Biochemist: How does a nanobody cover a patch where exposed tryptophans sit among charged and polar side chains? That is the problem at this site on a DUF4926 domain-containing protein from an unclassified Chamaesiphon.

The target is: MKNPELFDVIELLIDLPAHSLCAGDRGAICEEYGNSQYEVEFTNSDGESIALVALSIDSFVIVWRSASKTWVPIAEKIQAILSALPEDNLSKVFEFARSVHNERISA

The starting nanobody is: EVQLVESGGGLVQPGGSLRLSCAASGGTISDYDLGWFRQAPGKEREFVAAIMNGIGGTAYADSVKGRFTISADNSKNTAYLQMNSLKPEDTAVYYCAKGDSLSDPDWGQGTLVTVSS

Structure prediction before any mutation:
């Protein structure tokens, strides 16, 4: 899986109350610091900057890759989330995924 | 489940303009990233333009940058592709799709744009 790059669009996986940001909020990579740390600019729907936040790669998922002009497939986004989850959480995800799989066959 | 229907294609002379529409039903267009794609005869489908939900960002293929503009009108639940300075190489069937469904897209009929003298 390719690392975040400048101008990639990301989606938060965590809340950031100090910045009035929530999981699901989107921003763009504006600087790479190394050690899996990135500066992310969050904007409102009008494109106005509302926060610049240094974030660990574990805190977000990439949704758009600027250089290749492609959206990240849903399966890849899910895989990125799973890679950061503890065993207990992975078990919960497995149970849910099995349930969804069984419903697919019924449907 | 949101459905997207393309329209606005036609025959146009080189240098002319057309505006394509991507009308959404069964959902709200502002909840989605949207892309325009095109496929010329004998070629693979290629990316044309995108509008990203939440950050107001747009992106364009290099071949159309400066000539095409993607936009959305939330009051009409419709996205648009304004195509100016059209060239014969822009001739293709144009498709609108949600960004997040591109690994398993349900491509519609598309709308044909023919640029010819």
């Amino acid at each position: 899986m390719k690392n975040p790059e400048l101008f990639d669009v990301i989606e938060l996986l965590i809340d950031l109350p100090a910045h009035s940001l929530c999981a699901g909020d989107r921003g763009a990579i504006c600087e790479e610091y190394g050690n899996s740390q990135y500066e992310v600019e969050f904007t409102n729907s009008d494109g106005e900057s509302i926060a610049l936040v240094a974030l660990s790669i574990d805190s977000f998922v990439i949704v758009w890759r600027s250089a290749s002009k492609t959206w990240v497939p849903i399966a890849e986004k899910i895989q990125a989330i799973l890679s950061a989850l503890p065993e207990d959480n992975l078990s919960k995800v497995f149970e849910f995924a099995r349930s969804v799989h069984n419903e697919r066959i019924s449907a | 489940e949101v459905q997207l229907v393309e329209s606005g294609g036609g025959l146009v002379q080189p240098g002319g303009s057309l505006r394509l529409s991507c009308a959404a039903s069964g959902g709200t267009i502002s909840d989605y990233d949207l892309g325009w794609f095109r496929q010329a005869p004998g070629k693979e489908r290629e990316f044309v333009a995108a509008i990203m939900n939440g950050i107001g960002g747009t992106a364009y293929a290099d071949s159309v940058k400066g000539r095409f503009t993607i936009s959305a009108d939330n009051s009409k639940n419709t996205a648009y592709l304004q195509m100016n300075s059209l060239k014969p190489e822009d001739t293709a069937v144009y498709y609108c799709a949600k960004g997040d469904s591109l690994s398993d897209p349900d491509w519609g009929q598309g709308t044909l744009v023919t640029v010819s003298s």

Structural biologist: Every structure and binding effect here comes from computation, not measurement. Numbering is sequential along each chain, with no antibody scheme. Initially, the binder's Phe47, Ala50 and Met52 lie against target Trp64 and Trp71, while its Asp33 and Asp62 form salt bridges with target Arg26 and Lys69, respectively.

Biochemist: What comes of valine in place of Leu34 in CDR1, with serine in place of Gly54 in CDR2?

Structural biologist: Predicted affinity increases, and both replacements enter the parent sequence. Glycine only grazes target residues 43 to 45, whereas serine rests against target Arg26, and binder Ile55 gains a backbone hydrogen bond to target Thr43. Position 34 skims target Trp71 either way. Neither replacement can be credited alone.

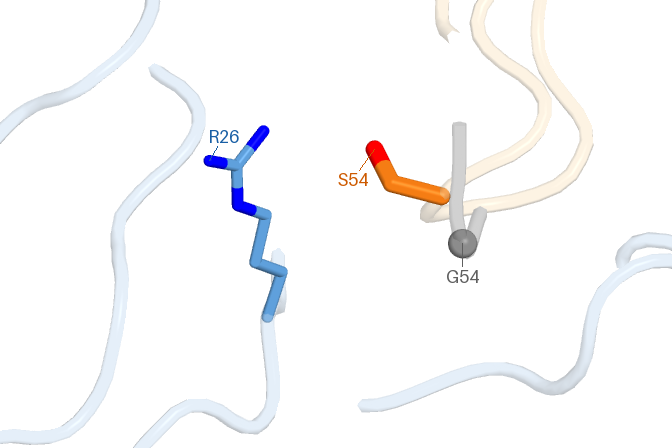
Serine in place of Gly54 beside target Arg26, with the old residue gray, the new one orange and the target blue. The close-ups each come from a single predicted structure, whose polar contacts are dashed; the text goes by what most predictions agree on, which may be fewer bonds.

Biochemist: And lysine in place of Gly57, also in CDR2?

Structural biologist: It is computed to be favorable and is carried forward. Glycine has no steady partner, while lysine brushes target Ala28, Glu41 and Thr43. Attraction to Glu41 may help, but such light contacts explain little.

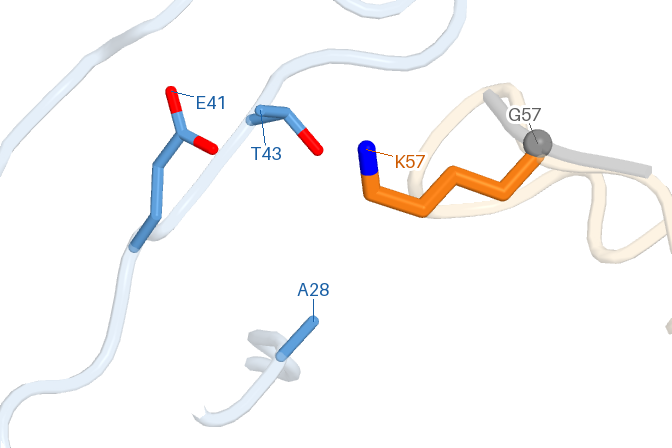
Lysine in place of Gly57, with target Ala28, Glu41 and Thr43.

Biochemist: What about tryptophan in place of Asp33, with histidine in place of Ile55?

Structural biologist: That design is far less likely to bind, by the model, and has no reliable placement. Losing aspartate's salt bridge to target Arg26, or isoleucine's packing on target Val9 and Arg26, could be responsible.

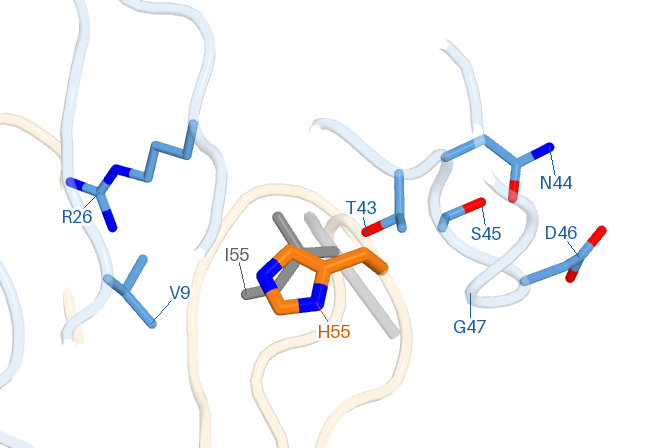
Histidine in place of Ile55, overlaid on the parent's pose near target Val9, Arg26 and residues 43 to 47.

Biochemist: And tyrosine in place of Ile55, alone?

Structural biologist: Predicted affinity decreases sharply. Tyrosine keeps the backbone bond to target Thr43 and the contact with Val9, but trades Arg26 for Ala28. A compact aliphatic group may fit better than a ring beside that arginine.

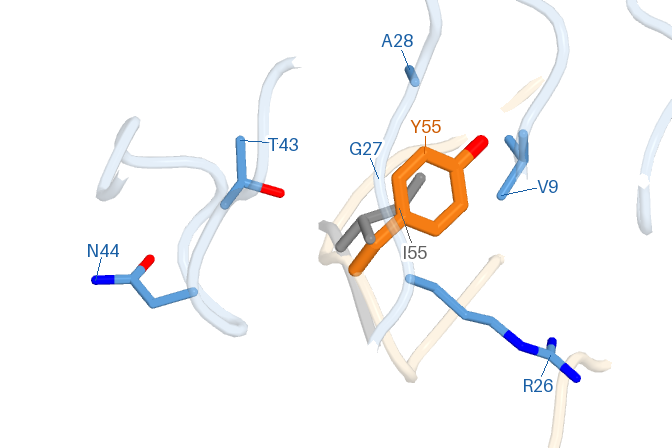
Tyrosine in place of Ile55, with target Val9, Arg26, Ala28 and Thr43.

Biochemist: How does tyrosine in place of Asp33 fare, together with alanine in place of Lys57?

Structural biologist: The step is computed to be strongly unfavorable, and the complex cannot be modelled with confidence. It removes both the charge partner of target Arg26 and the recently added lysine, so the cause is unresolved.

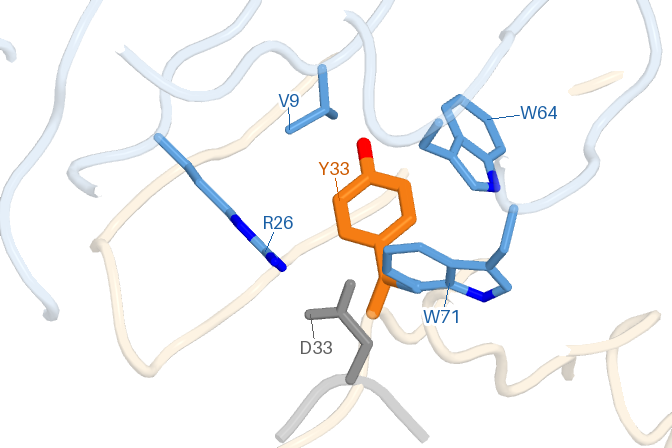
Tyrosine in place of Asp33, with target Val9, Arg26, Trp64 and Trp71.

Biochemist: What does aspartate in place of Ser54 do?

Structural biologist: The design is more likely to bind, by the model, and becomes the parent sequence. Serine by now only skims target Arg26 and residues 43 to 45. Aspartate forms a salt bridge with Arg26 and a hydrogen bond between its backbone and that of target Ser45. Arginine's broad, positive guanidinium group can plausibly serve both binder aspartates, 33 and 54.

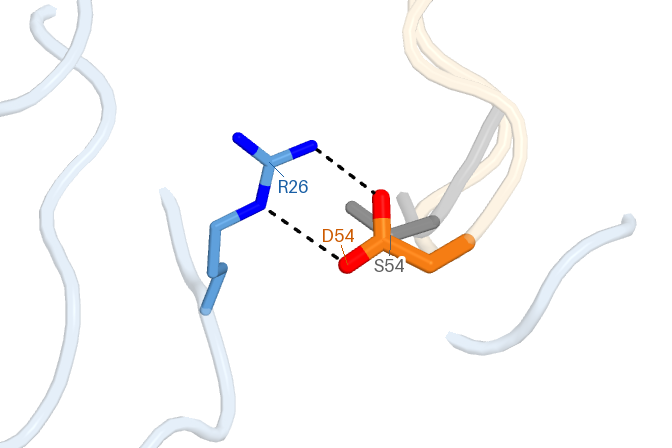
Aspartate in place of Ser54, with target Arg26.

Biochemist: And glycine in place of Asp54?

Structural biologist: Predicted affinity decreases, so aspartate stays. The salt bridge and backbone bond both disappear, leaving faint contact with target residues 43 to 45. This supports the idea that those interactions underlie aspartate's advantage.

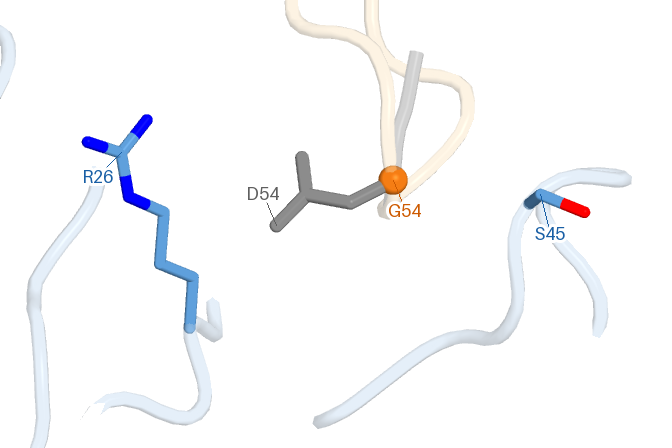
Glycine in place of Asp54, with target Arg26 and Ser45.

Biochemist: What happens with tyrosine in place of Asp33 by itself?

Structural biologist: It is computed to be highly unfavorable. Tyrosine still lies against target Trp71 but loses the hydrogen bond to it and the salt bridge to Arg26. Binder Asp54 also loses its backbone bond. Aromatic packing apparently cannot substitute for the carboxylate.

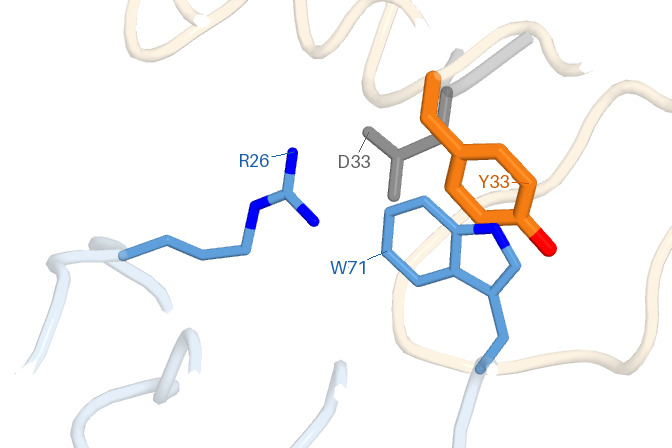
Tyrosine in place of Asp33, with target Arg26 and Trp71.

Biochemist: In CDR3, what about aspartate in place of Ser103?

Structural biologist: Predicted affinity is essentially unchanged, and the parent sequence keeps serine. Serine has no lasting contact, whereas aspartate meets target Pro73 and hydrogen-bonds to the backbone of Ile74. The cost of stripping water from a charge may offset the gain.

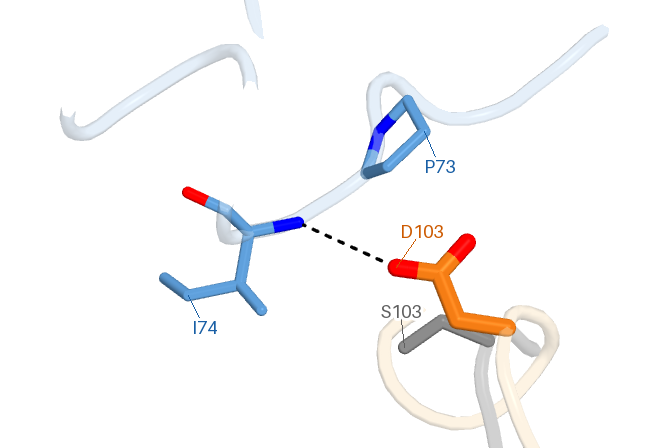
Aspartate in place of Ser103, with target Pro73 and Ile74.

Biochemist: And arginine in place of Lys57?

Structural biologist: The replacement is computed to be about neutral, so lysine remains. In this parent, lysine rests on target Ala28, and arginine does likewise, as seems reasonable for two long, positive side chains.

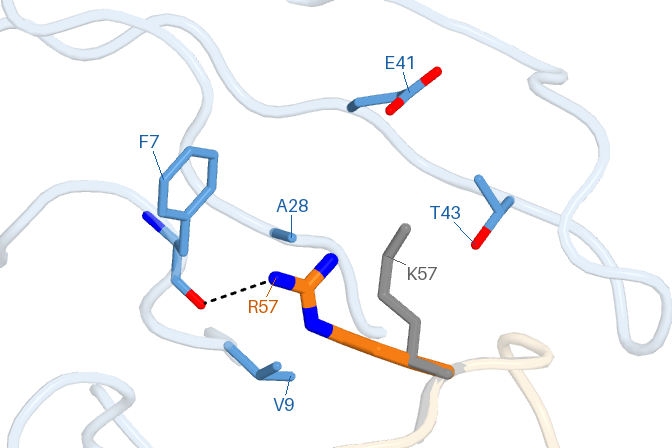
Arginine in place of Lys57, with target Ala28, Glu41 and Thr43 among its neighbours.

Biochemist: What follows from leucine in place of Gly99, in CDR3?

Structural biologist: Predicted affinity decreases greatly. Leucine presses on target Trp71, which glycine hardly reaches. Binder Met52 also gains contact with that ring, while binder Ala50 leaves target Trp64. The contacts do not clearly explain the drop, though crowding or lost backbone freedom might.

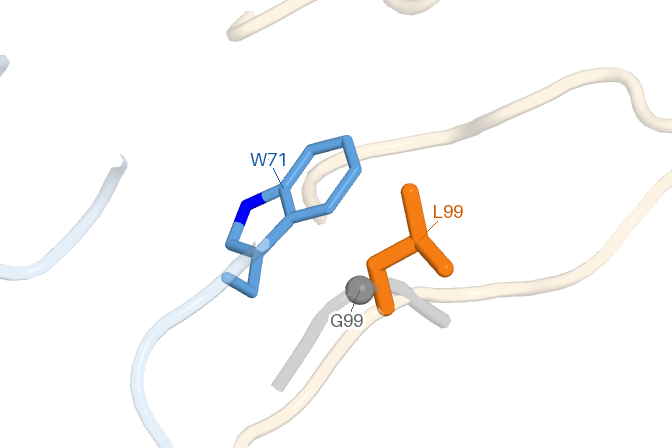
Leucine in place of Gly99, with target Trp71.

Biochemist: Back in CDR2, what about tyrosine in place of Met52?

Structural biologist: The nanobody is much less likely to bind, by the model, and its position becomes uncertain. Methionine lies against target Val9 and Trp64, where a rigid ring may not fit.

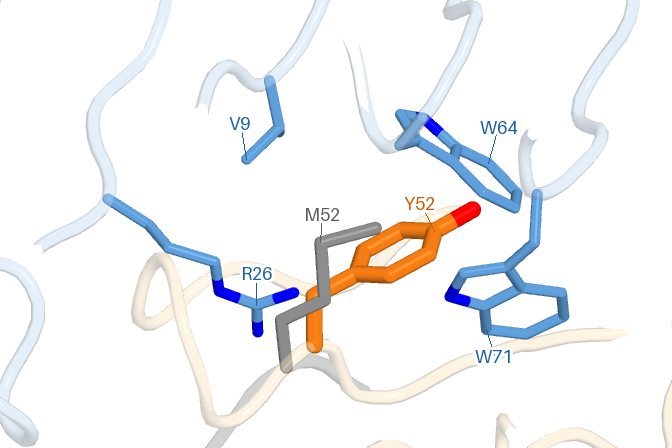
Tyrosine in place of Met52, overlaid on the parent's pose with target Val9, Arg26, Trp64 and Trp71.

Biochemist: And tyrosine in place of Ala50, with serine in place of Asn53?

Structural biologist: This CDR2 pair is computed to be very unfavorable. Tyrosine keeps alanine's contacts with both target tryptophans and adds a hydrogen bond to Trp71, but binder Phe47 loses that ring and binder Ala59 loses target Trp64. Position 53 grazes target Ser45 either way. Tyrosine may displace its neighbours, though its effect is not isolated.

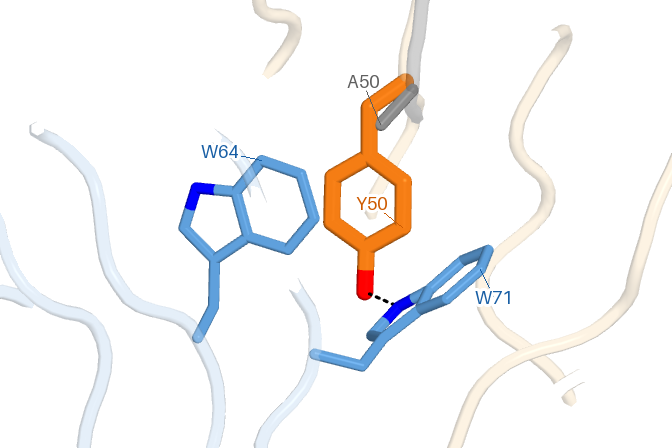
Tyrosine in place of Ala50, with target Trp64 and Trp71.

Biochemist: What about proline in place of Ala50?

Structural biologist: Predicted affinity decreases steeply. The nanobody shifts, and proline holds target Trp71 but not Trp64. Despite new contacts elsewhere, binder Met52 leaves target Val9 and Trp64, and binder Asp33 loses its hydrogen bond to target Trp71. Proline's constrained backbone may distort this surface.

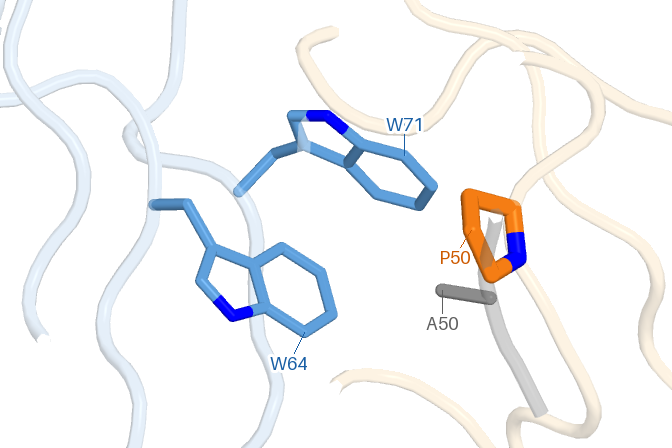
Proline in place of Ala50, with target Trp64 and Trp71.

Biochemist: How does leucine in place of Met52 fare?

Structural biologist: It is computed to be strongly unfavorable. Leucine keeps target Trp64 but exchanges Val9 for Trp71, and binder Asp54 loses its backbone bond to target Ser45. Hydrophobicity alone seems insufficient, and methionine's unbranched reach may matter.

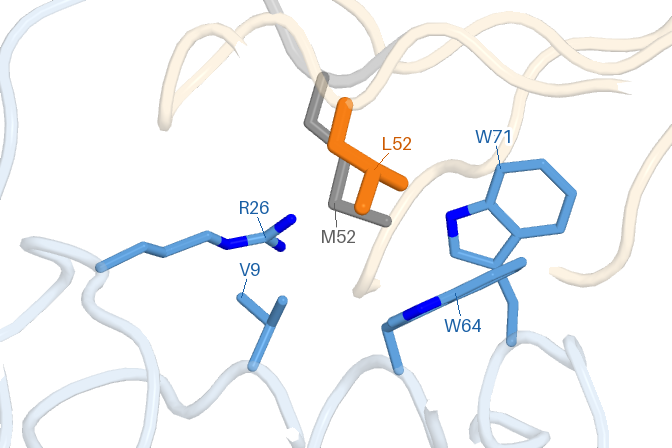
Leucine in place of Met52, with target Val9, Arg26, Trp64 and Trp71.

Biochemist: And glutamate in place of Met52?

Structural biologist: That variant is far less likely to bind, by the model, and no trustworthy arrangement emerges. A carboxylate is probably poorly suited to methionine's nonpolar spot against target Val9 and Trp64.

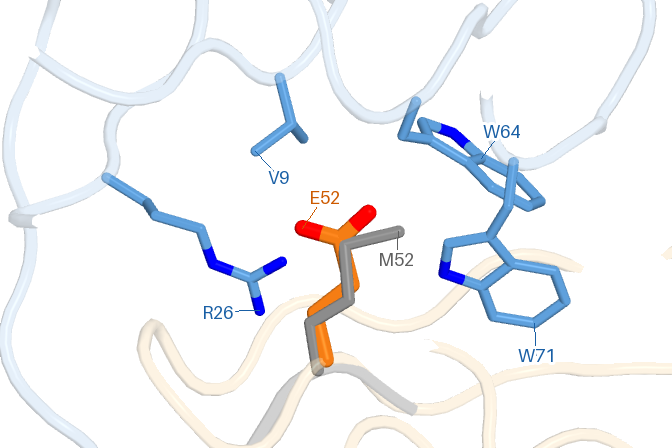
Glutamate in place of Met52, overlaid on the parent's pose with target Val9, Arg26, Trp64 and Trp71.

Biochemist: Which design comes out best overall?

Structural biologist: The one with valine in place of Leu34, aspartate in place of Gly54 and lysine in place of Gly57. Its predicted affinity is far above the starting design's, and its interface is modelled confidently.

Its sequence is: EVQLVESGGGLVQPGGSLRLSCAASGGTISDYDVGWFRQAPGKEREFVAAIMNDIGKTAYADSVKGRFTISADNSKNTAYLQMNSLKPEDTAVYYCAKGDSLSDPDWGQGTLVTVSS

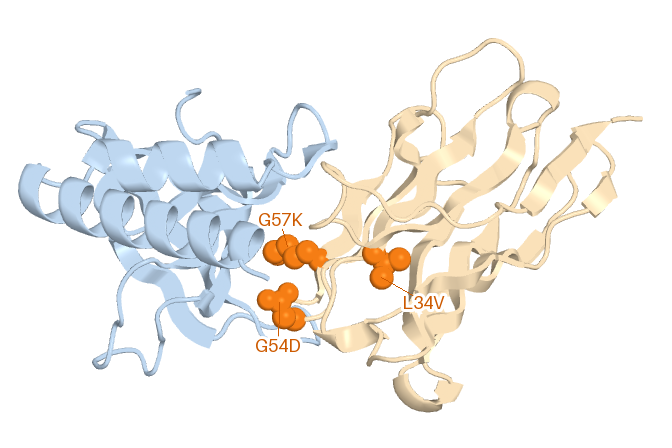
The whole final complex, with the target pale blue, the binder pale orange and side chains that differ from the start as orange spheres.

Biochemist: So what does this target want from a binder?

Structural biologist: The predictions favor aspartates at binder positions 33 and 54, both paired with target Arg26, and backbone hydrogen bonds from binder positions 54 and 55 to target Ser45 and Thr43. For the binder's nonpolar contacts, they favor small Ala50, flexible Met52 and aliphatic Ile55. Its Phe47, Ala59 and Leu102 help cover the tryptophans, and its Asp62 pairs with target Lys69, though no step tests these. Lysine or arginine suits binder position 57, and serine or aspartate suits 103.

They disfavor an aromatic ring at binder positions 33, 52 or 55, leucine or glutamate at 52, leucine at 99, and proline or possibly bulk at 50. Around the tryptophans, preserving the fit appears to matter more than adding contact.